# Mutating an antibody Fv against archaeal V-type ATP synthase subunit F

Target, V-type ATP synthase subunit F from Archaea: MDIVVVGEENFTIGFRLAGVKRSIYAQYPEEYERALDGLLTDATAGIVIIPHHILHELSSSLRRRIEETTQPVVFPVGEKRNIDIKNQIIKVVGVDLWK

Starting Fv, with heavy (HC) and light (LC) chains each numbered sequentially: VH: QVQLTESGPGLVAPSQSLSITCTVSGFSLTDYSVHWVRQPPGKGLEWLVVIWAKGSKHYNSALKSRLSISKDNSKSQVFLKMNSLQTDDTAMYYCARDMTSAYWGQGTTLTVSS VL: DIELTQSPATLSVTPGDSVSLSCRASQSVNDYLHWYQQKSHESPRLLIKYASELDSGIPSRFSGSGSGTDFTLSINSVETEDFGMYFCQQGRKPPYTFGGGTKLEIK

Predicted structure:
Amino acid sequence: MDIVVVGEENFTIGFRLAGVKRSIYAQYPEEYERALDGLLTDATAGIVIIPHHILHELSSSLRRRIEETTQPVVFPVGEKRNIDIKNQIIKVVGVDLWK
Amino acid sequence: QVQLTESGPGLVAPSQSLSITCTVSGFSLTDYSVHWVRQPPGKGLEWLVVIWAKGSKHYNSALKSRLSISKDNSKSQVFLKMNSLQTDDTAMYYCARDMTSAYWGQGTTLTVSS
Amino acid sequence: DIELTQSPATLSVTPGDSVSLSCRASQSVNDYLHWYQQKSHESPRLLIKYASELDSGIPSRFSGSGSGTDFTLSINSVETEDFGMYFCQQGRKPPYTFGGGTKLEIK
């Protein structure tokens, strides 16, 4: 089970340095839509990290699919990047996905 | 069935404004982006602007000072306005649903002529 | 802005010939490269999306390849209905620019 980060280089680099092995570049809504559509059907994706601001740009149908799915869990992260990403994810999801 | 239909004034004098409407059916504007593309007679395609599902926009920078886009989700309409028209704005104007979609309108001709 | 350069500008062929059309991007567009056909007095028709994915209903004689900056549209055994203009478009970042087109015409 993987953790995947989706976003621009300045967003994804901090997560990659913190140990997230999969990243997908996206900047504009259509790129996020394509990436998330693929990850929602990816059995190896456990958690998907996106910038919080893009959540409001996603289509209504995709937002509904994200809210209904239990795997992957789509986890929005605020405009400031959190240094302690593992602990913040564990607090929200309730499980340690690195184990 | 997905359809897009452009409607506009046809003929406009220089320095006036263009207002054209893309009316859509078979999908919700809250689920898909709409792009505007124009094509001068005998020439290639020029991308103008996108409005994404939730209303954010991006304009072609060469035309940004003269373009505006808006939509009415409940009426299934997307509106394109262009100010300060010149003769080289003469073109066929298309709306399209997403750039990876097979769905384009039939286009509407704008002629800018005195 | 990402420029797309299509070559050749014109291809003159006989039905049954196989052809390749080139599109080169000024910077990487990954696989965000789409191909359209446009016949006289018609709207563009999507053929290939994401460099190599054939759109629904498009004949299998069309295929696309490439990634990054160099892309090719191939037509195996050109049919009479294939004559017209072909445009590439990048979908990587706005403005979502088009190439100048390649005209496929009968010899």
């Amino acid at each position: 089970m993987d953790i995947v980060v989706v976003g621009e280089e300045n967003f994804t680099i901090g997560f990659r340095l913190a140990g997230v092995k999969r990243s997908i570049y996206a900047q504009y809504p259509e790129e996020y839509e394509r990436a998330l559509d693929g990850l929602l059907t990816d059995a190896t994706a456990g958690i998907v990290i996106i910038p919080h601001h893009i959540l409001h740009e996603l289509s209504s149908s995709l937002r509904r699919r994200i809210e209904e799915t239990t795997q992957p869990v789509v986890f929005p992260v605020g405009e400031k990047r959190n240094i302690d990403i593992k602990n913040q994810i564990i607090k929200v999801v309730g499980v340690d996905l690195w184990k | 069935q997905v359809q897009l239909t452009e409607s506009g004034p046809g003929l406009v004098a220089p320095s006036q404004s263009l207002s054209i409407t893309c009316t859509v059916s078979g999908f919700s504007l809250t689920d898909y982006s709409v792009h505007w593309v124009r094509q001068p007679p005998g020439k290639g395609l020029e991308w103008l602007v996108v409005i994404w599902a939730k209303g954010s926009k991006h304009y072609n920078s060469a035309l940004k000072s003269r373009l505006s886009i808006s939509k009415d989700n409940s009426k299934s309409q997307v509106f394109l306005k262009m100010n300060s028209l010149q003769t080289d704005d003469t073109a066929m104007y298309y709306c399209a649903r997403d750039m990876t979609s097979a769905y384009w309108g039939q286009g509407t001709t704008l002629t800018v002529s005195s | 802005d990402i420029e797309l350069t299509q070559s050749p500008a014109t291809l003159s062929v006989t039905p049954g010939d196989s052809v390749s059309l080139s599109c080169r991007a000024s910077q990487s567009v990954n696989d965000y490269l789409h191909w359209y056909q446009q016949k006289s007095h018609e709207s563009p028709r999507l053929l290939i999306k994401y460099a190599s994915e054939l759109d629904s209903g498009i004949p299998s004689r069309f295929s696309g390849s490439g990634s990054g900056t160099d892309f090719t549209l191939s037509i195996n055994s050109v049919e009479t209905e294939d004559f017209g203009m072909y445009f590439c478009q990048q979908g990587r970042k706005p403005p979502y620019t088009f190439g100048g087109g390649t005209k496929l015409e009968i010899k």

Nothing was tested at the bench, so every structure and every effect on binding here is a model's prediction.

## The CDR3 loops

The first design carried HC Ser101Lys and was predicted to bind far worse than the starting Fv. Ser101, in CDR-H3, had no steady contact with the target, yet with lysine there the complex could not be modelled reliably. The contacts did not explain this, and serine stayed.

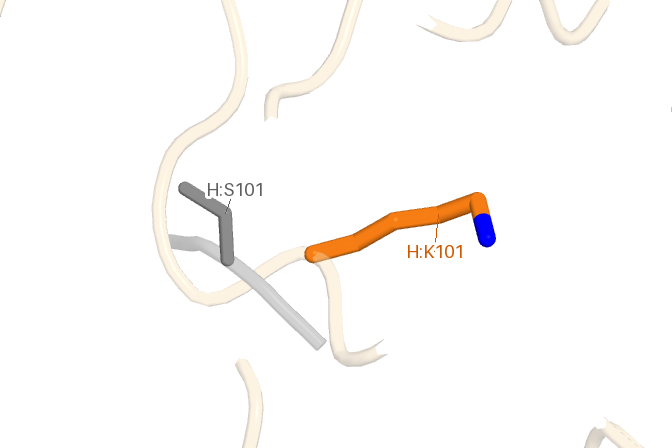
HC Ser101Lys, with the old side chain in gray and the new in orange; target residues, blue in close-ups, were too distant to be drawn. Each close-up shows one of several predicted models, with close polar atoms joined by dashes; the text follows the consensus of the predictions, so the two can differ.

LC Tyr96Met, in CDR-L3, also made the modelled interaction much weaker. The tyrosine only grazed target Tyr28, and the methionine variant had no dependable binding mode. This part of CDR-L3 commonly lies where the two variable domains meet, so the ring may have helped shape the binding site. The starting Fv remained the current lead.

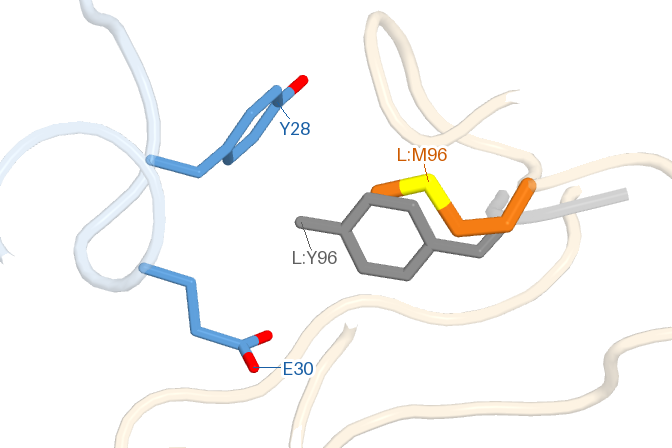
LC Tyr96Met beside target Tyr28 and Glu30.

## The light chain against target Tyr28 and Arg34

The pair LC Tyr50Thr and LC Pro94Val underperformed in silico and was dropped. In CDR-L2, Thr50 lay against target Arg34 as tyrosine had. In CDR-L3, Val94 kept proline's packing with target Tyr28 and added a backbone hydrogen bond to it. A few contacts formed elsewhere, but the salt bridge from LC Asp31 to target Arg34 disappeared, as did the contacts of HC Thr30 and Ala53 with target Ser60 and Ser59. Those losses may have outweighed the gains, though neither mutation could be blamed alone.

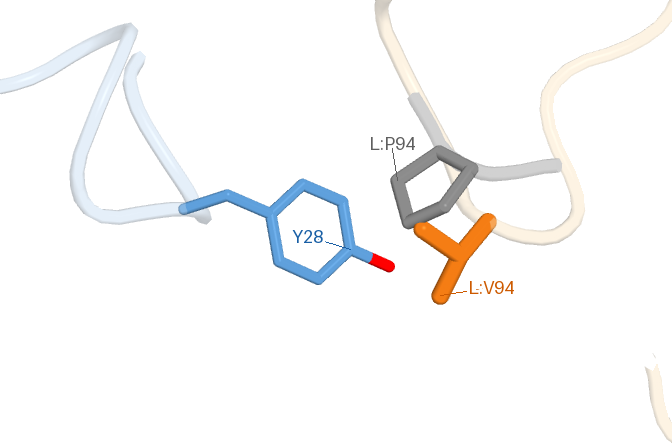
LC Pro94Val next to target Tyr28.

Combining LC Tyr32Phe with LC Pro94Ile was predicted to improve binding, and this design became the current lead. Without its hydroxyl, the CDR-L1 ring at position 32 kept target Glu31 as a partner and exchanged Arg34 for Tyr25, which also gained a hydrogen bond from LC Arg92. Ile94 rested against target Tyr28 and made a backbone hydrogen bond to it. Proline lacks an amide hydrogen and restricts the backbone, which could explain why both replacements gained that bond. However, the unsuccessful valine design had it too, and the credit here belonged to the pair.

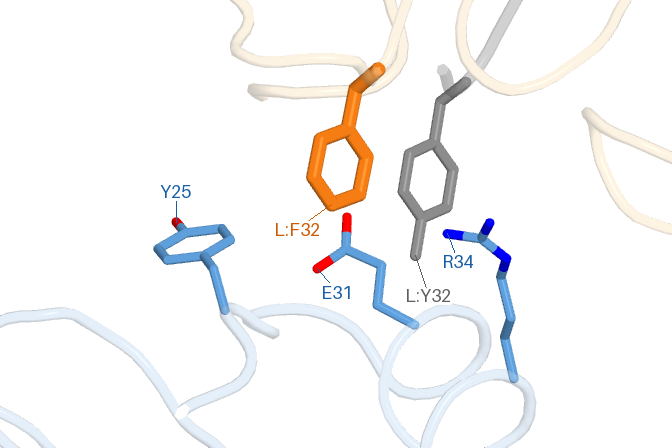
LC Tyr32Phe with target Tyr25, Glu31 and Arg34.

## The heavy chain against target Glu30 and Glu57

HC His35Tyr was far inferior to the current lead by the score. This CDR-H1 histidine had formed a hydrogen bond with target Glu30, whereas tyrosine found no lasting partner on the target. Tyrosine can donate a hydrogen bond too, but its greater length probably put the donor in the wrong place.

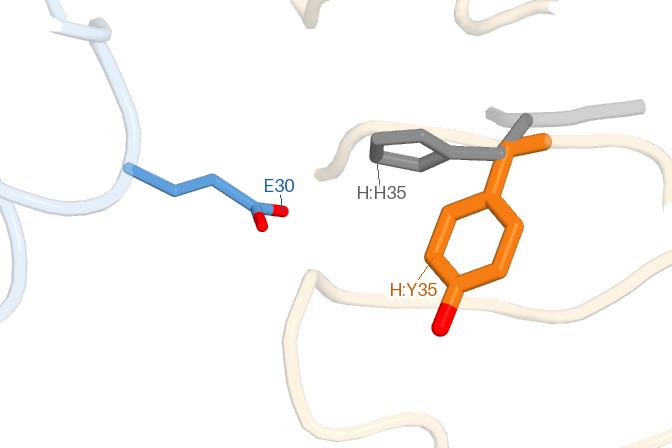
HC His35Tyr near target Glu30.

Two CDR-H1 mutations together, HC Asp31Asn and HC Ser33Arg, were predicted to impair binding severely. Asp31 had made hydrogen bonds to target Ser61, including its backbone, while Ser33 had sat against target Glu30 and hydrogen-bonded to it. The variant could not be placed with confidence and was discarded. Arginine beside glutamate looks attractive on paper, but it may have been too large for a space that suited serine. The two mutations were not tested separately.

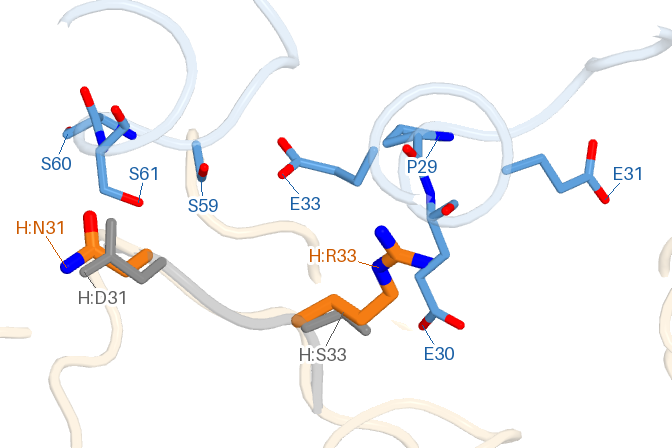
HC Asp31Asn and Ser33Arg laid onto the earlier design's pose, with target residues including Glu30 and Ser61.

With HC Ser56Trp, in CDR-H2, the modelled interaction became much weaker. Serine's hydrogen bond to target Glu57 gave way to simple packing of the indole against that residue. A bulky, mostly nonpolar ring was probably a poor substitute for a hydroxyl next to a carboxylate, and serine was kept.

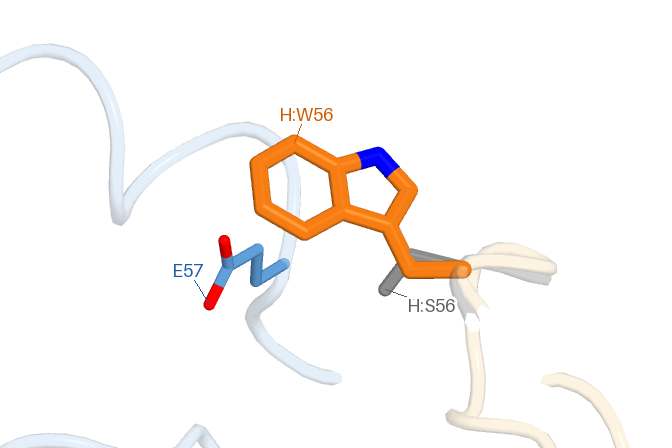
HC Ser56Trp beside target Glu57.

## Around the target's arginines

A design with LC Asn30Phe and LC Tyr50Trp was predicted to bind about as well as the current lead, which it did not replace. In CDR-L1, Phe30 packed against target Tyr25, which asparagine had only brushed, and Trp50 took over tyrosine's contact with target Arg34. HC Asp31 gained contacts with target Ser59 and Ser60, but LC Arg92 lost its hold on target Tyr25. The gains and losses may have cancelled.

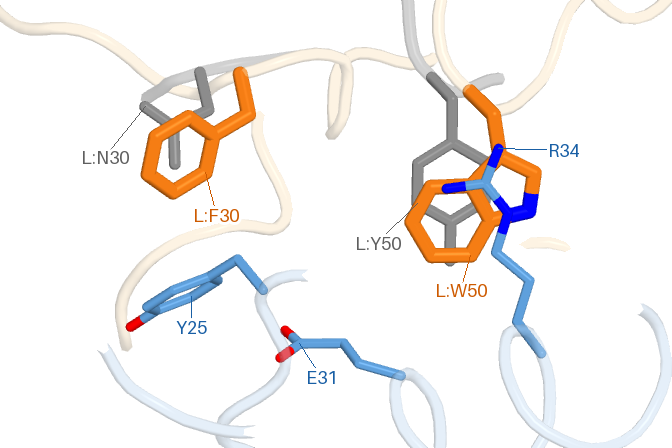
LC Tyr50Trp and Asn30Phe with target Tyr25, Glu31 and Arg34.

The charge reversal HC Lys54Asp underperformed badly in silico and was not kept. This CDR-H2 lysine sat close to the like charge of target Arg63, so an acid might have seemed a better match. But it also lay along target Glu57 and Leu58 and hydrogen-bonded to Ser60, and the aspartate variant gave no trustworthy complex. The short side chain probably could not reproduce those contacts, and it may have been repelled by Glu57.

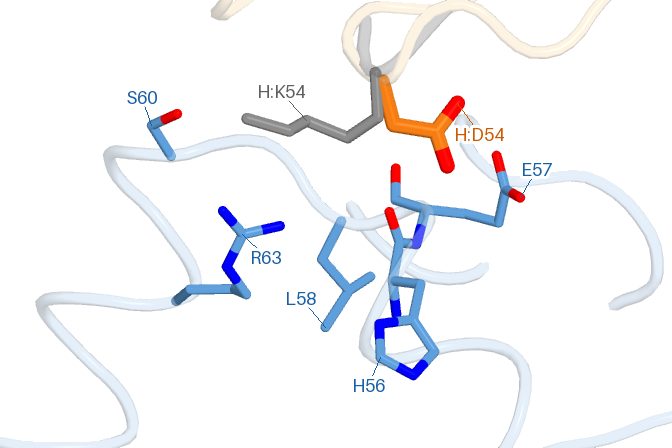
HC Lys54Asp laid onto the earlier design's pose, with target His56, Glu57, Leu58, Ser60 and Arg63.

HC His35Tyr combined with LC Tyr50Asp was predicted to bind far worse. The histidine bonded to target Glu30 and the ring against target Arg34 were both gone, and no clear binding mode emerged. Since His35Tyr had been very damaging alone, this design said little about placing an acid near Arg34.

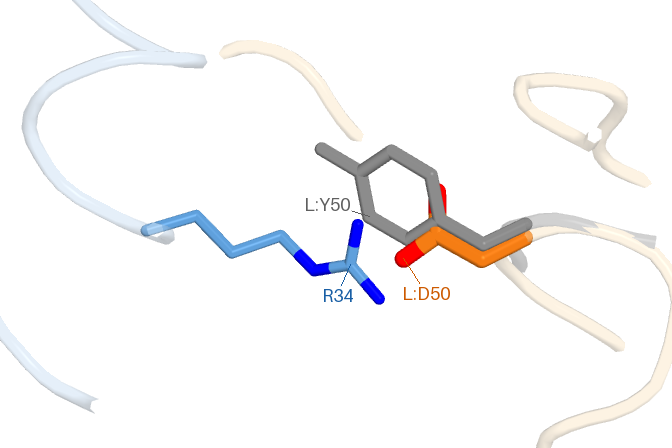
LC Tyr50Asp laid onto the earlier design's pose, near target Arg34.

## Beside target Glu30 and Tyr25

HC Asp98Asn, in CDR-H3, made the modelled interaction stronger and was carried forward. Aspartate had pressed against target Glu30, bringing two negative charges together. Asparagine, nearly identical in size but neutral, preserved the packing. Relief of repulsion was therefore the likeliest explanation.

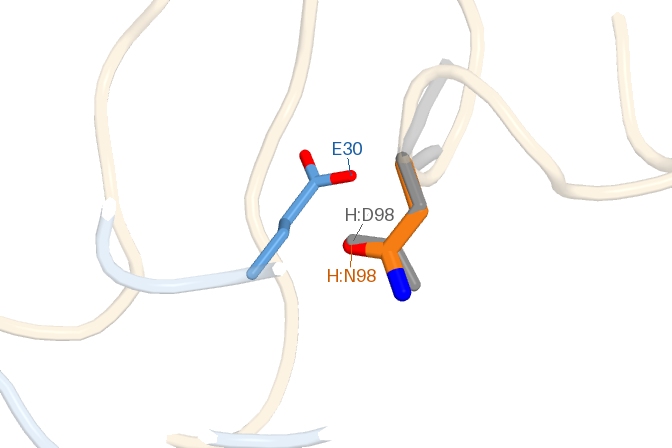
HC Asp98Asn next to target Glu30.

On that background, LC Asn30Arg outperformed the current lead in silico and took its place. Asparagine had hardly reached target Tyr25, while the longer arginine packed against it. Phenylalanine had also reached Tyr25 without a net gain, although alongside a second mutation. Arginine's charge may therefore have mattered, since a guanidinium group suits aromatic rings and target Glu9 lay nearby, but no salt bridge was seen.

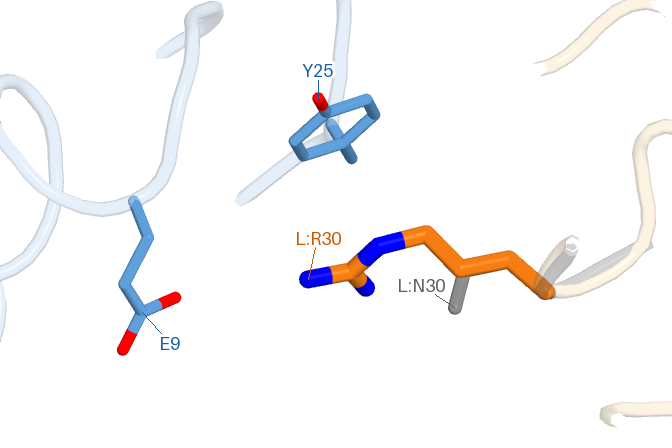
LC Asn30Arg with target Glu9 and Tyr25.

## The loops facing target Tyr25, Tyr28 and Ser59

LC Tyr96Arg was predicted to impair binding greatly. In the current lead, Tyr96 packed against target Tyr28. Arginine made no stable target contact, and the backbone hydrogen bond between HC Thr30 and target Ser60 was lost as well. With methionine and arginine both faring so poorly, the position appeared to need tyrosine's shape, which a flexible chain could not supply.

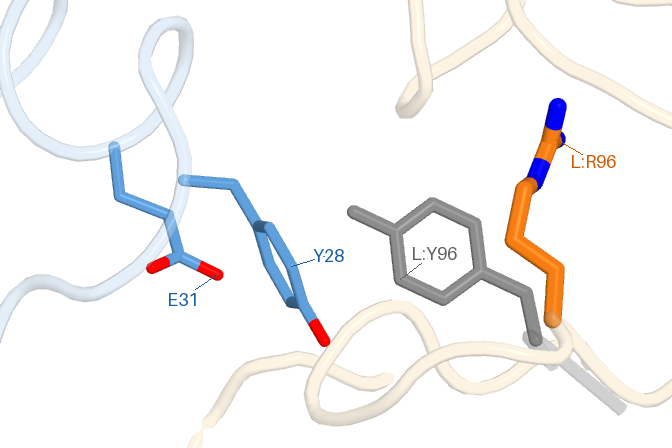
LC Tyr96Arg near target Tyr28 and Glu31.

HC Ala53Val left the modelled interaction essentially unchanged. Both side chains sat against target Ser59 from CDR-H2. There seemed to be room for the extra methyl groups but nothing new for them to reach, and alanine stayed.

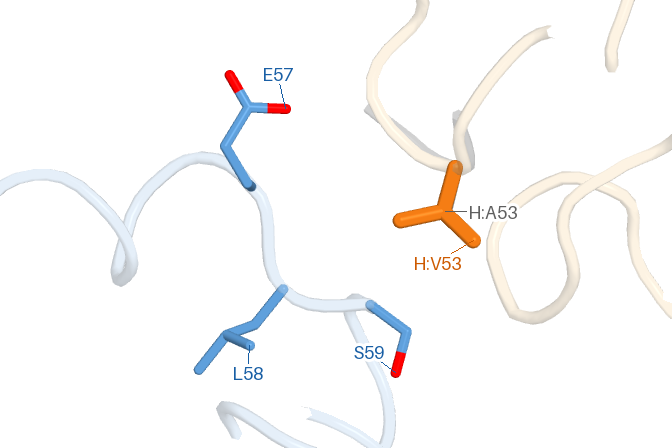
HC Ala53Val with target Glu57, Leu58 and Ser59.

The reversion LC Arg30Asn, together with LC Lys93Arg, was inferior by the score and was set aside. Position 30 lost its packing with target Tyr25, while position 93 in CDR-L3 only skimmed target Tyr28 with either side chain. The reversion was the likelier cause, given that Asn30Arg had helped on its own.

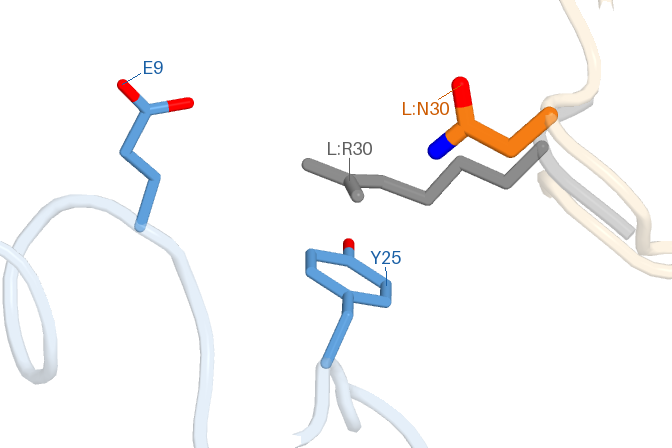
LC Arg30Asn with target Glu9 and Tyr25.

LC Arg92Gly performed on a par with the current lead in silico and was not adopted. In the starting Fv this CDR-L3 arginine had formed a salt bridge with target Glu31, but by now it made only glancing contact with target Tyr25, Gln27, Tyr28 and Glu31. Glycine still brushed Gln27 and Tyr28, although HC His58 lost its packing against the latter. The arginine side chain apparently contributed little in this background.

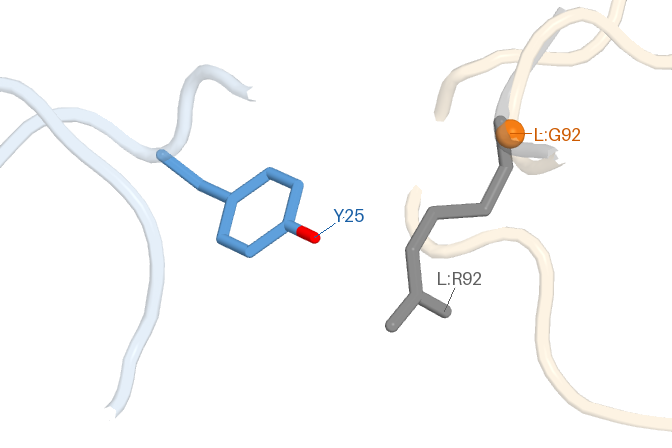
LC Arg92Gly near target Tyr25.

## The whole interface

The best design carried HC Asp98Asn and LC Asn30Arg, Tyr32Phe and Pro94Ile. It was predicted to bind far better than the starting Fv, and its interface was modelled with confidence.

Its sequence: VH: QVQLTESGPGLVAPSQSLSITCTVSGFSLTDYSVHWVRQPPGKGLEWLVVIWAKGSKHYNSALKSRLSISKDNSKSQVFLKMNSLQTDDTAMYYCARNMTSAYWGQGTTLTVSS VL: DIELTQSPATLSVTPGDSVSLSCRASQSVRDFLHWYQQKSHESPRLLIKYASELDSGIPSRFSGSGSGTDFTLSINSVETEDFGMYFCQQGRKIPYTFGGGTKLEIK

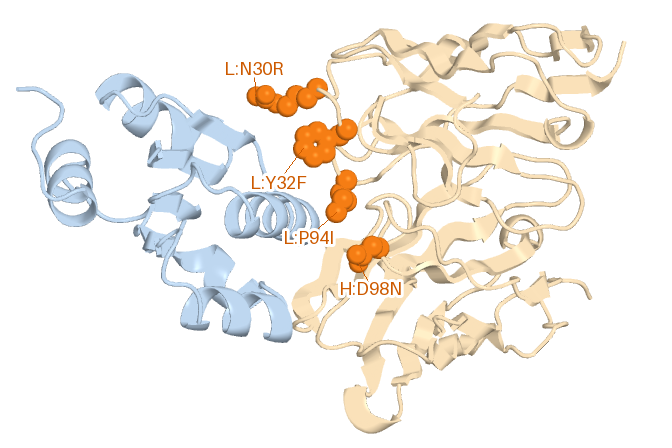
The final complex, with the target in pale blue, the Fv in pale orange and side chains that differ from the start as orange spheres.

Around target Glu30, the predictions favored compact, uncharged polar side chains: HC Ser33 and His35 for hydrogen bonds, and asparagine in place of an acid at HC 98. The backbone of HC Met99 also bonded to Glu30, and HC Trp52 covered target Tyr28 through Glu30. Along target Glu57 to Ser61, the favored design retained hydrogen bonds from HC Thr30, Asp31, the long Lys54 and the small Ser56, while either alanine or valine served at HC 53.

On the light chain, the predictions favored packing around the target's tyrosines: LC Arg30 and Phe32 against Tyr25, and LC Ile94 and Tyr96 against Tyr28, with Phe32 and Ile94 supported only as a pair. Target Arg34 was met by the ring of LC Tyr50 and a salt bridge from LC Glu53.

The predictions argued against bulky replacements for the hydrogen-bonding partners of target Glu30 and Glu57, flexible substitutes for LC Tyr96, lysine at HC 101 and aspartate at HC 54. Where like charges met, the change they rewarded removed the charge while preserving the side chain's shape and packing.